An acidic surface interrupted by hydrophobic patches and an exposed strand edge poses a mixed chemical problem: a binder must complement charges, cover nonpolar side chains and satisfy backbone hydrogen bonds at once. The site studied here belonged to a DUF600 domain-containing protein from Pseudomonadota.

Target sequence: MEQLQQTIAQGVHDELPDTGWIHATYSFQAITRFFSETGHYLRSDGKTVSFVVEDEVSDAFRELRPKMAAIHENGHAWYTATLTLSPDGNFRFDFIYDELPAFEIIPSPDKWADEFRTYPRPELQDRIPAQPKD

Starting minibinder, 70 residues: NEPILSKDEMKEALKKAAKEHGFRNSERLYDALVEHFIKVGKGTASAISENFRVELSRFLNENPGFTLRQ

Folding the sequences together gives this model.
């Protein structure tokens, strides 16, 4: 568990410049068979820069989710994991368990069915985000 | 009348289309996405550009081993 978080934090940090940034976030949105991720850092001049990680880091996020669910008191899996990094090397993970992810590329309905079969959340099943307007 | 692109040319066209939509995916994804576009018969520059978002959506739903990066 902690090793996966350290692997993720190191992999995200490796994508950042050596200096000139003040804040970085990397968010991973997941249901069992559909995933999305976004990374940004804030430069010292106030400009926000998007970045991505190596596939191994994305794989670590995907491995983290079921492992955390296995030890969760109610067996719940998070829907969003957000890593925050600062230049001093401090990092923090925040996990959202009670808000379904709004994916920009829409998962097919069977992906939501698979998710709720694997991790039942009857209180959330009516809250699947609406499709973007086409 | 538009030529069918080579795999290397398709990969570059897919990367360009992805950038235009704000996506930043790995080489692993693009290699598989080229094969998807060949499979569905969309191998010209305009076919890739016009169908990018629809086929990316289909590909990601069919292939849960990949993630969308923005």
């Amino acid at each position: 568990m902690e090793q996966l978080q350290q692997t993720i934090a190191q992999g995200v940090h490796d994508e950042l410049p050596d200096t000139g940034w003040i804040h970085a976030t990397y968010s991973f949105q997941a249901i069992t068979r559909f995933f999305s991720e976004t990374g940004h850092y804030l430069r010292s001049d106030g400009k926000t820069v998007s970045f991505v990680v190596e596939d191994e880091v994305s794989d670590a996020f995907r491995e983290l989710r079921p492992k955390m669910a296995a030890i969760h008191e109610n067996g719940h899996a998070w829907y969003t994991a957000t890593l925050t990094l600062s230049p001093d090397g401090n990092f923090r993970f925040d996990f959202i368990y009670d808000e379904l992810p709004a994916f920009e590329i829409i998962p097919s309905p069977d992906k939501w069915a698979d998710e709720f079969r694997t991790y039942p959340r009857p209180e959330l099943q009516d809250r699947i985000p609406a499709q973007p307007k086409d | 009348n538009e030529p069918i692109l080579s795999k290397d040319e398709m990969k570059e066209a897919l990367k360009k289309a992805a950038k235009e939509h704000g996506f930043r995916n790995s080489e692993r994804l693009y290699d598989a996405l080229v094969e998807h576009f060949i499979k569905v018969g969309k191998g010209t520059a305009s076919a890739i550009s016009e169908n990018f978002r629809v086929e990316l959506s289909r590909f990601l739903n069919e292939n849960p081993g990949f993630t969308l990066r923005q």

All structures and binding outcomes below were computed, and none was measured.

In the starting model, the binder's C-terminal tail ran along the target strand bearing F35 and E37. Its third helix met the target loop spanning E104 to S108, and its residues 24 to 28 lay near target V52 and D55. Each trial made replacements in the best design so far.

## Trial 1: N61→Y + P64→Q

With N61→Y + P64→Q swapped in, the design ended up a far weaker predicted binder. Binder N61, in helix 3, had hydrogen-bonded to the backbone of target I106 and S108, while P64 in the following loop rested against target R33. The variant could not be placed reliably. Tyrosine may have been too bulky for the asparagine's site, although either replacement could have been responsible.

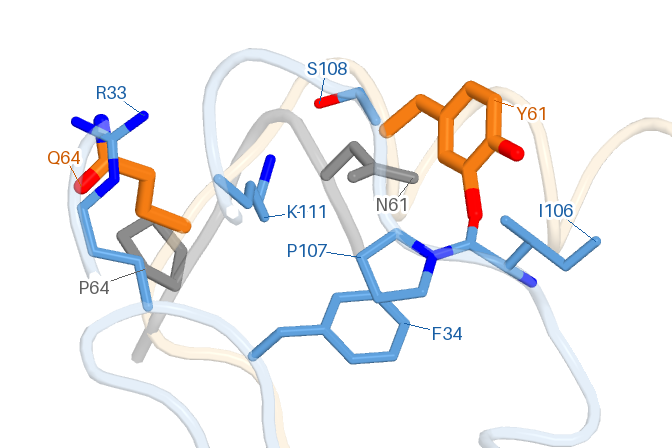
N61→Y + P64→Q near target R33, I106 and S108, with old side chains gray, new ones orange and target residues blue. Dashes in these pictures mark polar contacts in a single prediction; the discussion ignores those that don't recur across predictions.

## Trial 2: R24→Q + Q70→N

For predicted binding, R24→Q + Q70→N was detrimental. Binder loop residue 24 still touched target V52 but no longer S50. At the binder's C-terminus, N70 kept the hydrogen bonds to target E37 and E104 but lost the packing against E104. Both side chains were shorter, suggesting that reach mattered at one or both positions.

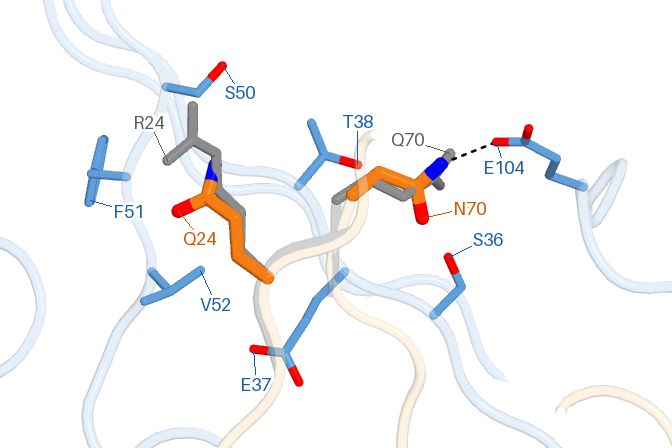
R24→Q + Q70→N with target E37, S50, V52 and E104.

## Trial 3: R28→P + R53→Q

The modelled effect of R28→P + R53→Q was to weaken binding sharply. Binder R28, in helix 2, had formed salt bridges with target D55 and D59, and binder R53, in helix 3, with target E104. No dependable binding geometry emerged. Removing two positive charges was a plausible cause, and proline may also have distorted the helix.

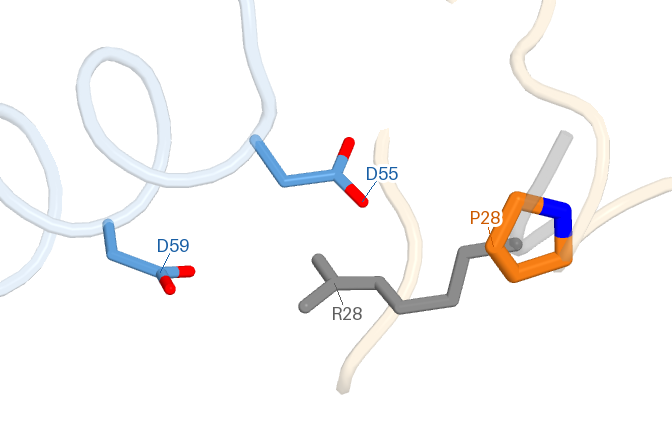
R28→P beside target D55 and D59.

## Trial 4: S26→K

Of the best design so far and the S26→K variant, the former was the better predicted binder. The binder's loop serine had hydrogen-bonded to target D55, whereas lysine formed salt bridges with target E15 and E54. Meanwhile, binder R28 lost its bridge to target D59, and binder T67 its hydrogen bonds to the target backbone. The new ion pairs apparently did not repay these losses.

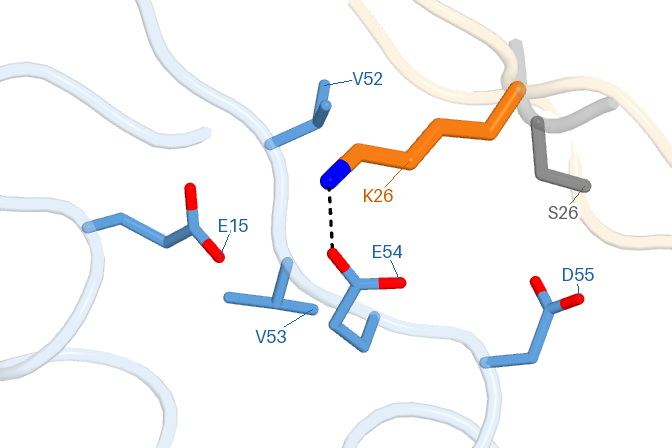
S26→K with target E15, E54 and D55.

## Trial 5: F23→I + L60→M

Weaker binding was computed for F23→I + L60→M. The binder's loop residue F23 and helix 3 residue L60 had both lain against target I105, with L60 also meeting target F34. The variant's placement was too uncertain to assign contacts. Both replacements were hydrophobic, so shape probably mattered at this patch too.

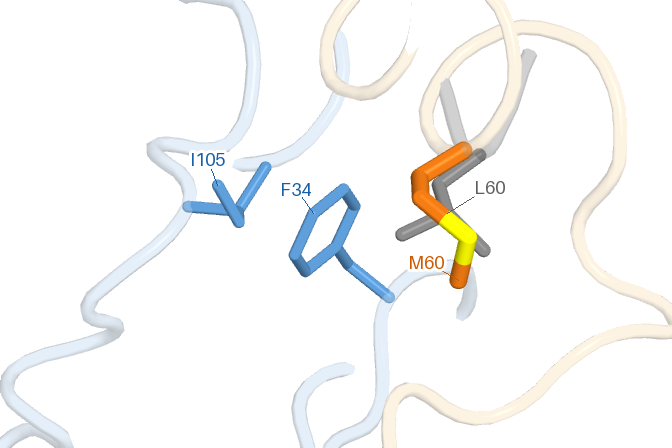
L60→M beside target F34 and I105.

## Trial 6: S26→R

Swapping in S26→R produced a weaker predicted binder. Like lysine, arginine paired with target E15 and E54, and it added hydrogen bonds to the backbone of target V52 and V53. Again, the serine's bond to target D55 disappeared, as did the bridge from binder R28 to target D59. Both long cations seemed to disturb an arrangement that serine supported.

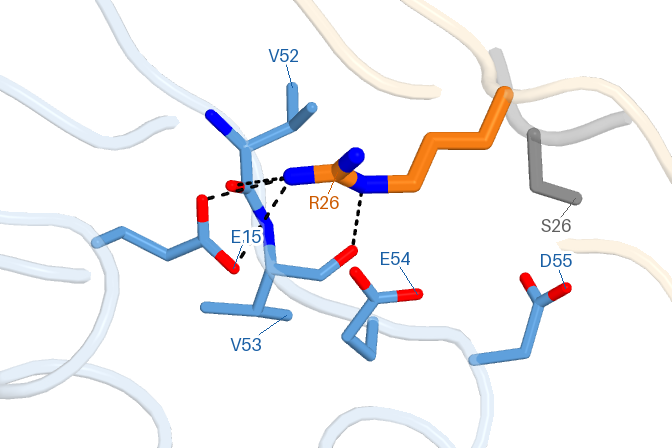
S26→R with target E15, V52, V53, E54 and D55.

## Trial 7: L68→V + R69→K

As far as modelled binding went, L68→V + R69→K was roughly neutral. In the binder's tail, V68 preserved the backbone pairing with target F35 and E37. Binder K69 kept the salt bridge to target D55 but not the one to E37. Gains and losses elsewhere may have balanced, and the starting sequence remained the best design so far.

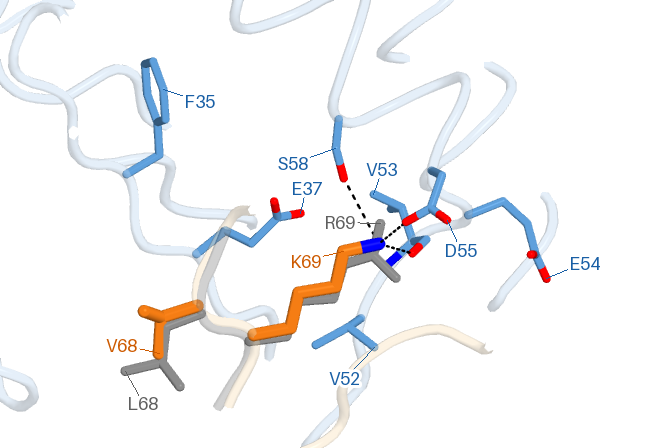
L68→V + R69→K with target F35, E37, D55 and S58.

## Trial 8: N61→D

What N61→D did to predicted binding was weaken it greatly. The variant had no reliable docked arrangement, but the original contacts suggested a reason. Asparagine can donate hydrogen bonds to backbone carbonyls such as those of target I106 and S108. Aspartate, though similar in size, cannot, and its charge is costly to bury.

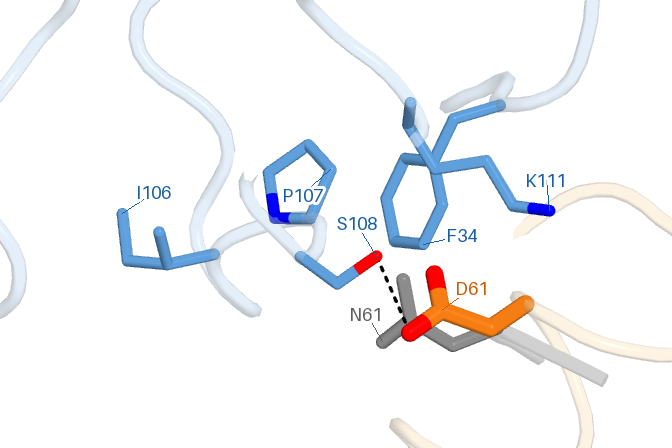
N61→D beside target I106, P107 and S108.

## Trial 9: T67→Y + R69→K

Between the best design so far and the T67→Y + R69→K variant, the far better predicted binder was the variant. Binder T67 had hydrogen-bonded along the target strand. Tyrosine instead lay against target F28, F35, S58, D59 and R62 and hydrogen-bonded to D59, its ring and hydroxyl suiting an aromatic patch with a polar rim. Binder K69 behaved as in trial 7, which pointed to the tyrosine as the likely source of the gain, though it was not tested alone. Both replacements were carried forward.

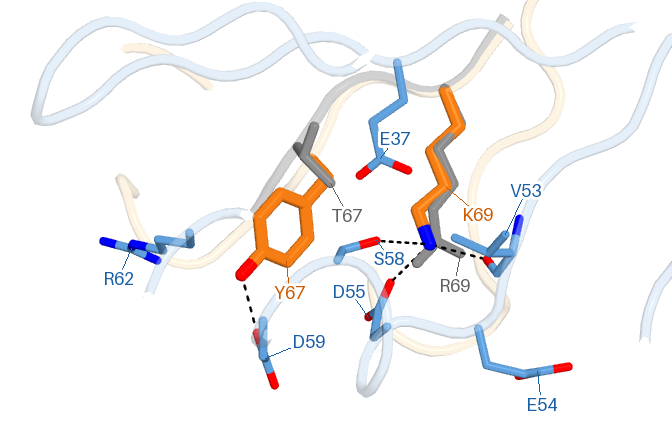
T67→Y + R69→K with target E37, D55, S58, D59 and R62.

## Trial 10: R28→K

The computation for R28→K gave weaker binding. The binder's arginine had held a salt bridge with target D55, which lysine only grazed, and binder L56 lost contact with target I105. Positive charge alone seemed insufficient here, perhaps because arginine reaches farther and offers more hydrogen-bond donors.

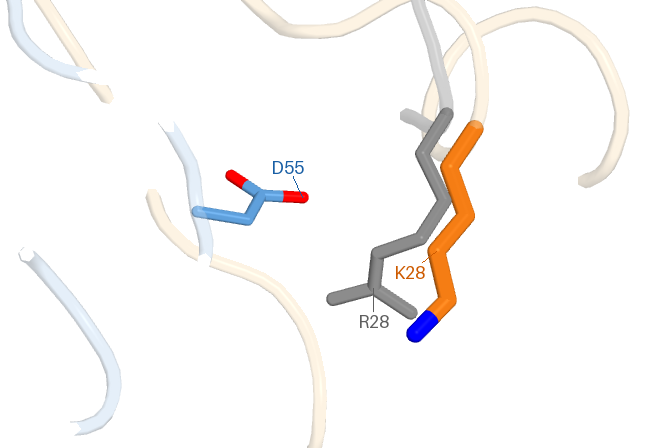
R28→K beside target D55.

## Trial 11: F23→Y + K69→A

With F23→Y + K69→A in place, the design became a much weaker predicted binder. Alanine gave up the lysine's salt bridge to target D55 and its hydrogen bonds to target V53 and S58. Binder Y23 no longer met target I105, and binder R53 lost its bridge to target E104. Both regions suffered, so the cost could not be assigned to one replacement.

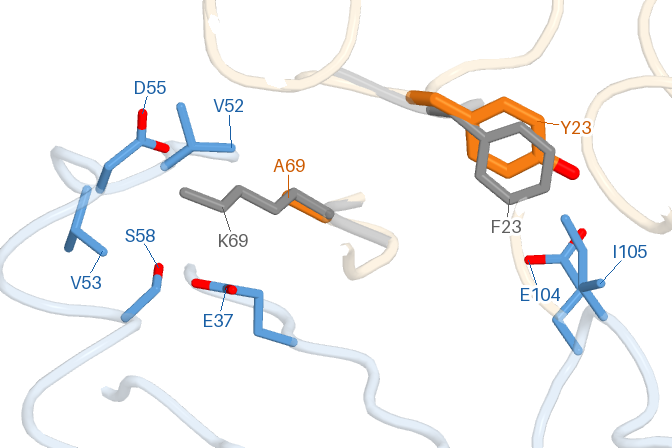
F23→Y + K69→A with target V53, D55, S58, E104 and I105.

## Trial 12: P64→E

In terms of expected binding, P64→E was beneficial. Glutamate kept the binder loop's packing against target R33 and added a salt bridge to it, plausibly exploiting a basic spot on an acidic surface. Binder R28 also regained its bridge to target D59, although binder N61 lost contact with target F34 and K111. The replacement was retained.

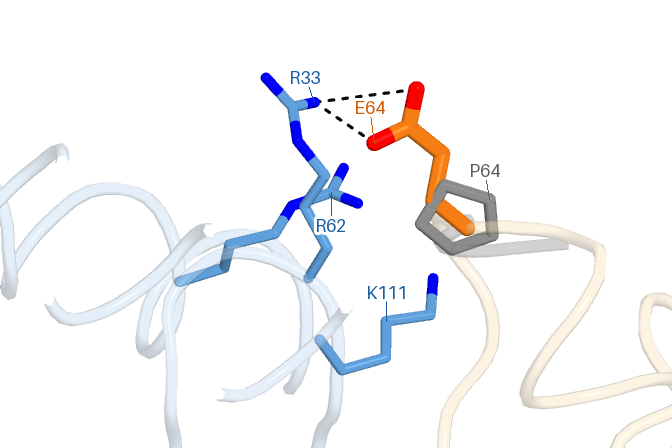
P64→E with target R33, R62 and K111.

## Trial 13: R28→N + S57→D

The predicted effect of R28→N + S57→D was to weaken binding severely. Binder N28 scarcely reached target D55, and both of the arginine's salt bridges vanished. In helix 3, D57 pressed against target I105, which serine had only brushed, while binder L60 lost its hold there. Lost ion pairs and a carboxylate beside a hydrophobic residue could each have contributed.

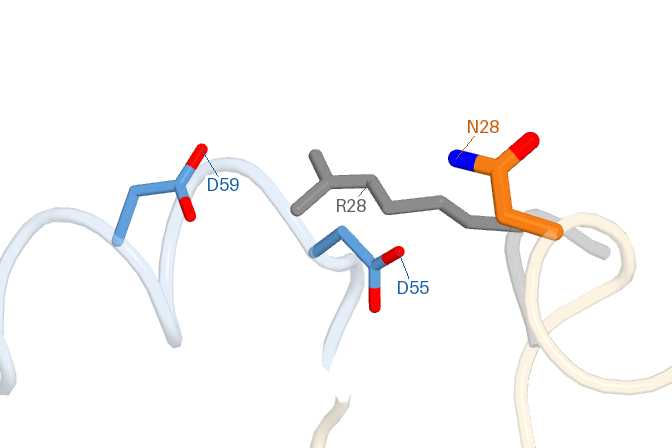
R28→N beside target D55 and D59.

## Trial 14: R24→E + R53→T

Of the R24→E + R53→T variant and the best design so far, the latter was predicted to bind better. Binder E24 kept contact with target V52 but not S50, and T53 sustained none of the arginine's contacts with target E104 and I105. The shift toward negative charge probably also suited this acidic site poorly.

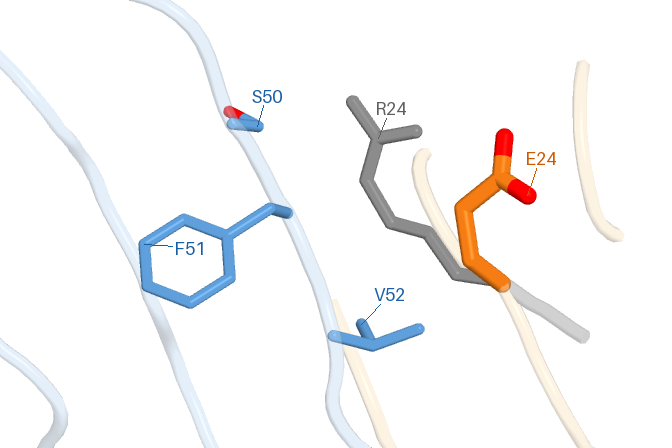
R24→E beside target S50, F51 and V52.

## Trial 15: L60→F + N61→V

Much weaker binding was computed for L60→F + N61→V. Binder F60 still contacted target F34 and I105, but valine could not reproduce the asparagine's hydrogen bonds to target I106 and S108. Binder F23 also came away from target E104 and I105, possibly crowded by the new ring.

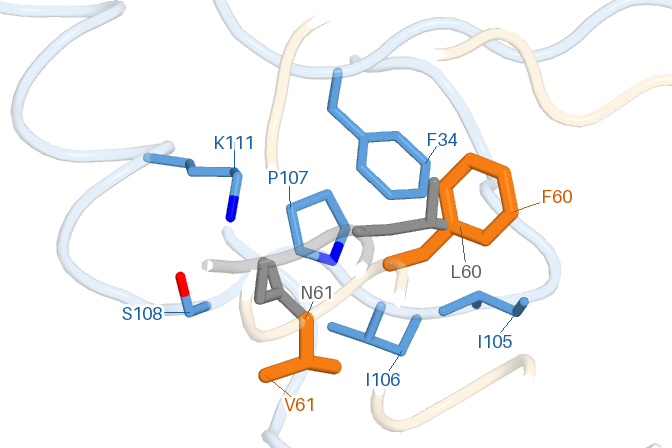
L60→F + N61→V with target F34, I105, I106 and S108.

## Trial 16: R53→W

Introducing R53→W left a far weaker predicted binder. Tryptophan lay against target E104 and I105 but made neither the salt bridge nor the hydrogen bond to the E104 backbone. Binder F23 and L60 both lost contact with target I105, suggesting that the bulky indole also disrupted neighbouring packing.

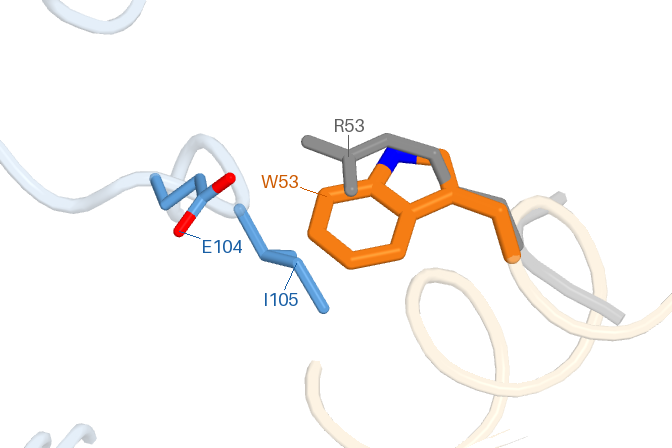
R53→W beside target E104 and I105.

## Trial 17: M10→I + R24→K

For modelled binding, M10→I + R24→K was beneficial. Binder K24 kept the arginine's contacts with target S50 and V52, adding a hydrogen bond to S50 and packing against F51. The backbone of binder E27 gained a hydrogen bond to target D55. Position 10, in helix 1, had no persistent target contact before or after, although an indirect contribution could not be excluded. Both replacements were kept.

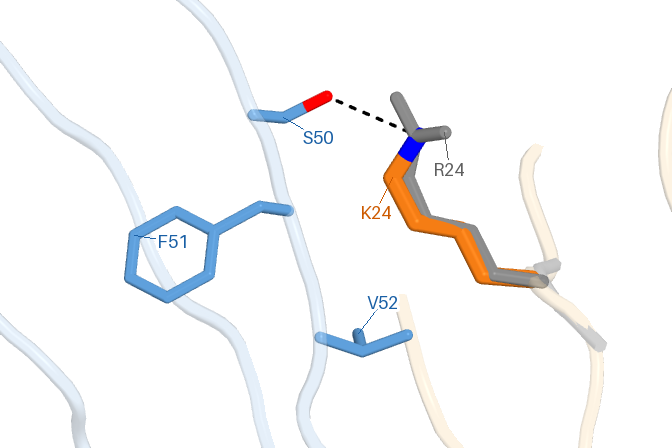
R24→K beside target S50, F51 and V52.

## The resulting design

The best design overall carried M10→I + R24→K + P64→E + T67→Y + R69→K. It was predicted to bind far better than the starting design, with a confidently modelled interface.

Final sequence: NEPILSKDEIKEALKKAAKEHGFKNSERLYDALVEHFIKVGKGTASAISENFRVELSRFLNENEGFYLKQ

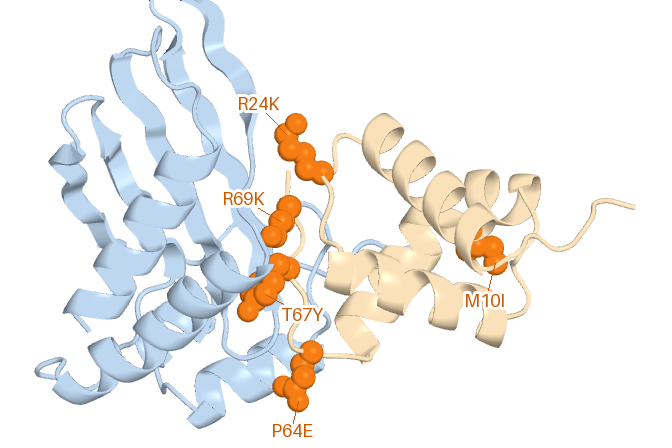
The final complex, with the target pale blue, the binder pale orange and side chains that differ from the start as orange spheres.

## What the target wants from a binder

The predictions favored a tail whose backbone paired with target F35 and E37 through binder positions 68 and 70. Around that pairing, they favored tyrosine at 67 against target F28, F35 and D59, a cation at 69 for target D55, and glutamate at 64 opposite target R33.

At the target loop, the preferred binder residues were R53 for target E104, N61 for the loop backbone, and hydrophobic F23 and L60 around target I105. Near target D55 and D59, the models favored a small serine at binder position 26 and arginine at 28, with lysine at 24 beside target S50. Support for positions 23, 24, 60 and 67 to 70 came only from paired replacements and was less certain.

Single replacements argued against long cations at 26, lysine at 28, tryptophan at 53 and aspartate at 61. Although the site was acidic, adding positive charge was not enough: the predictions favored side chains whose length and hydrogen-bonding groups fitted a specific partner while preserving the packing around target I105.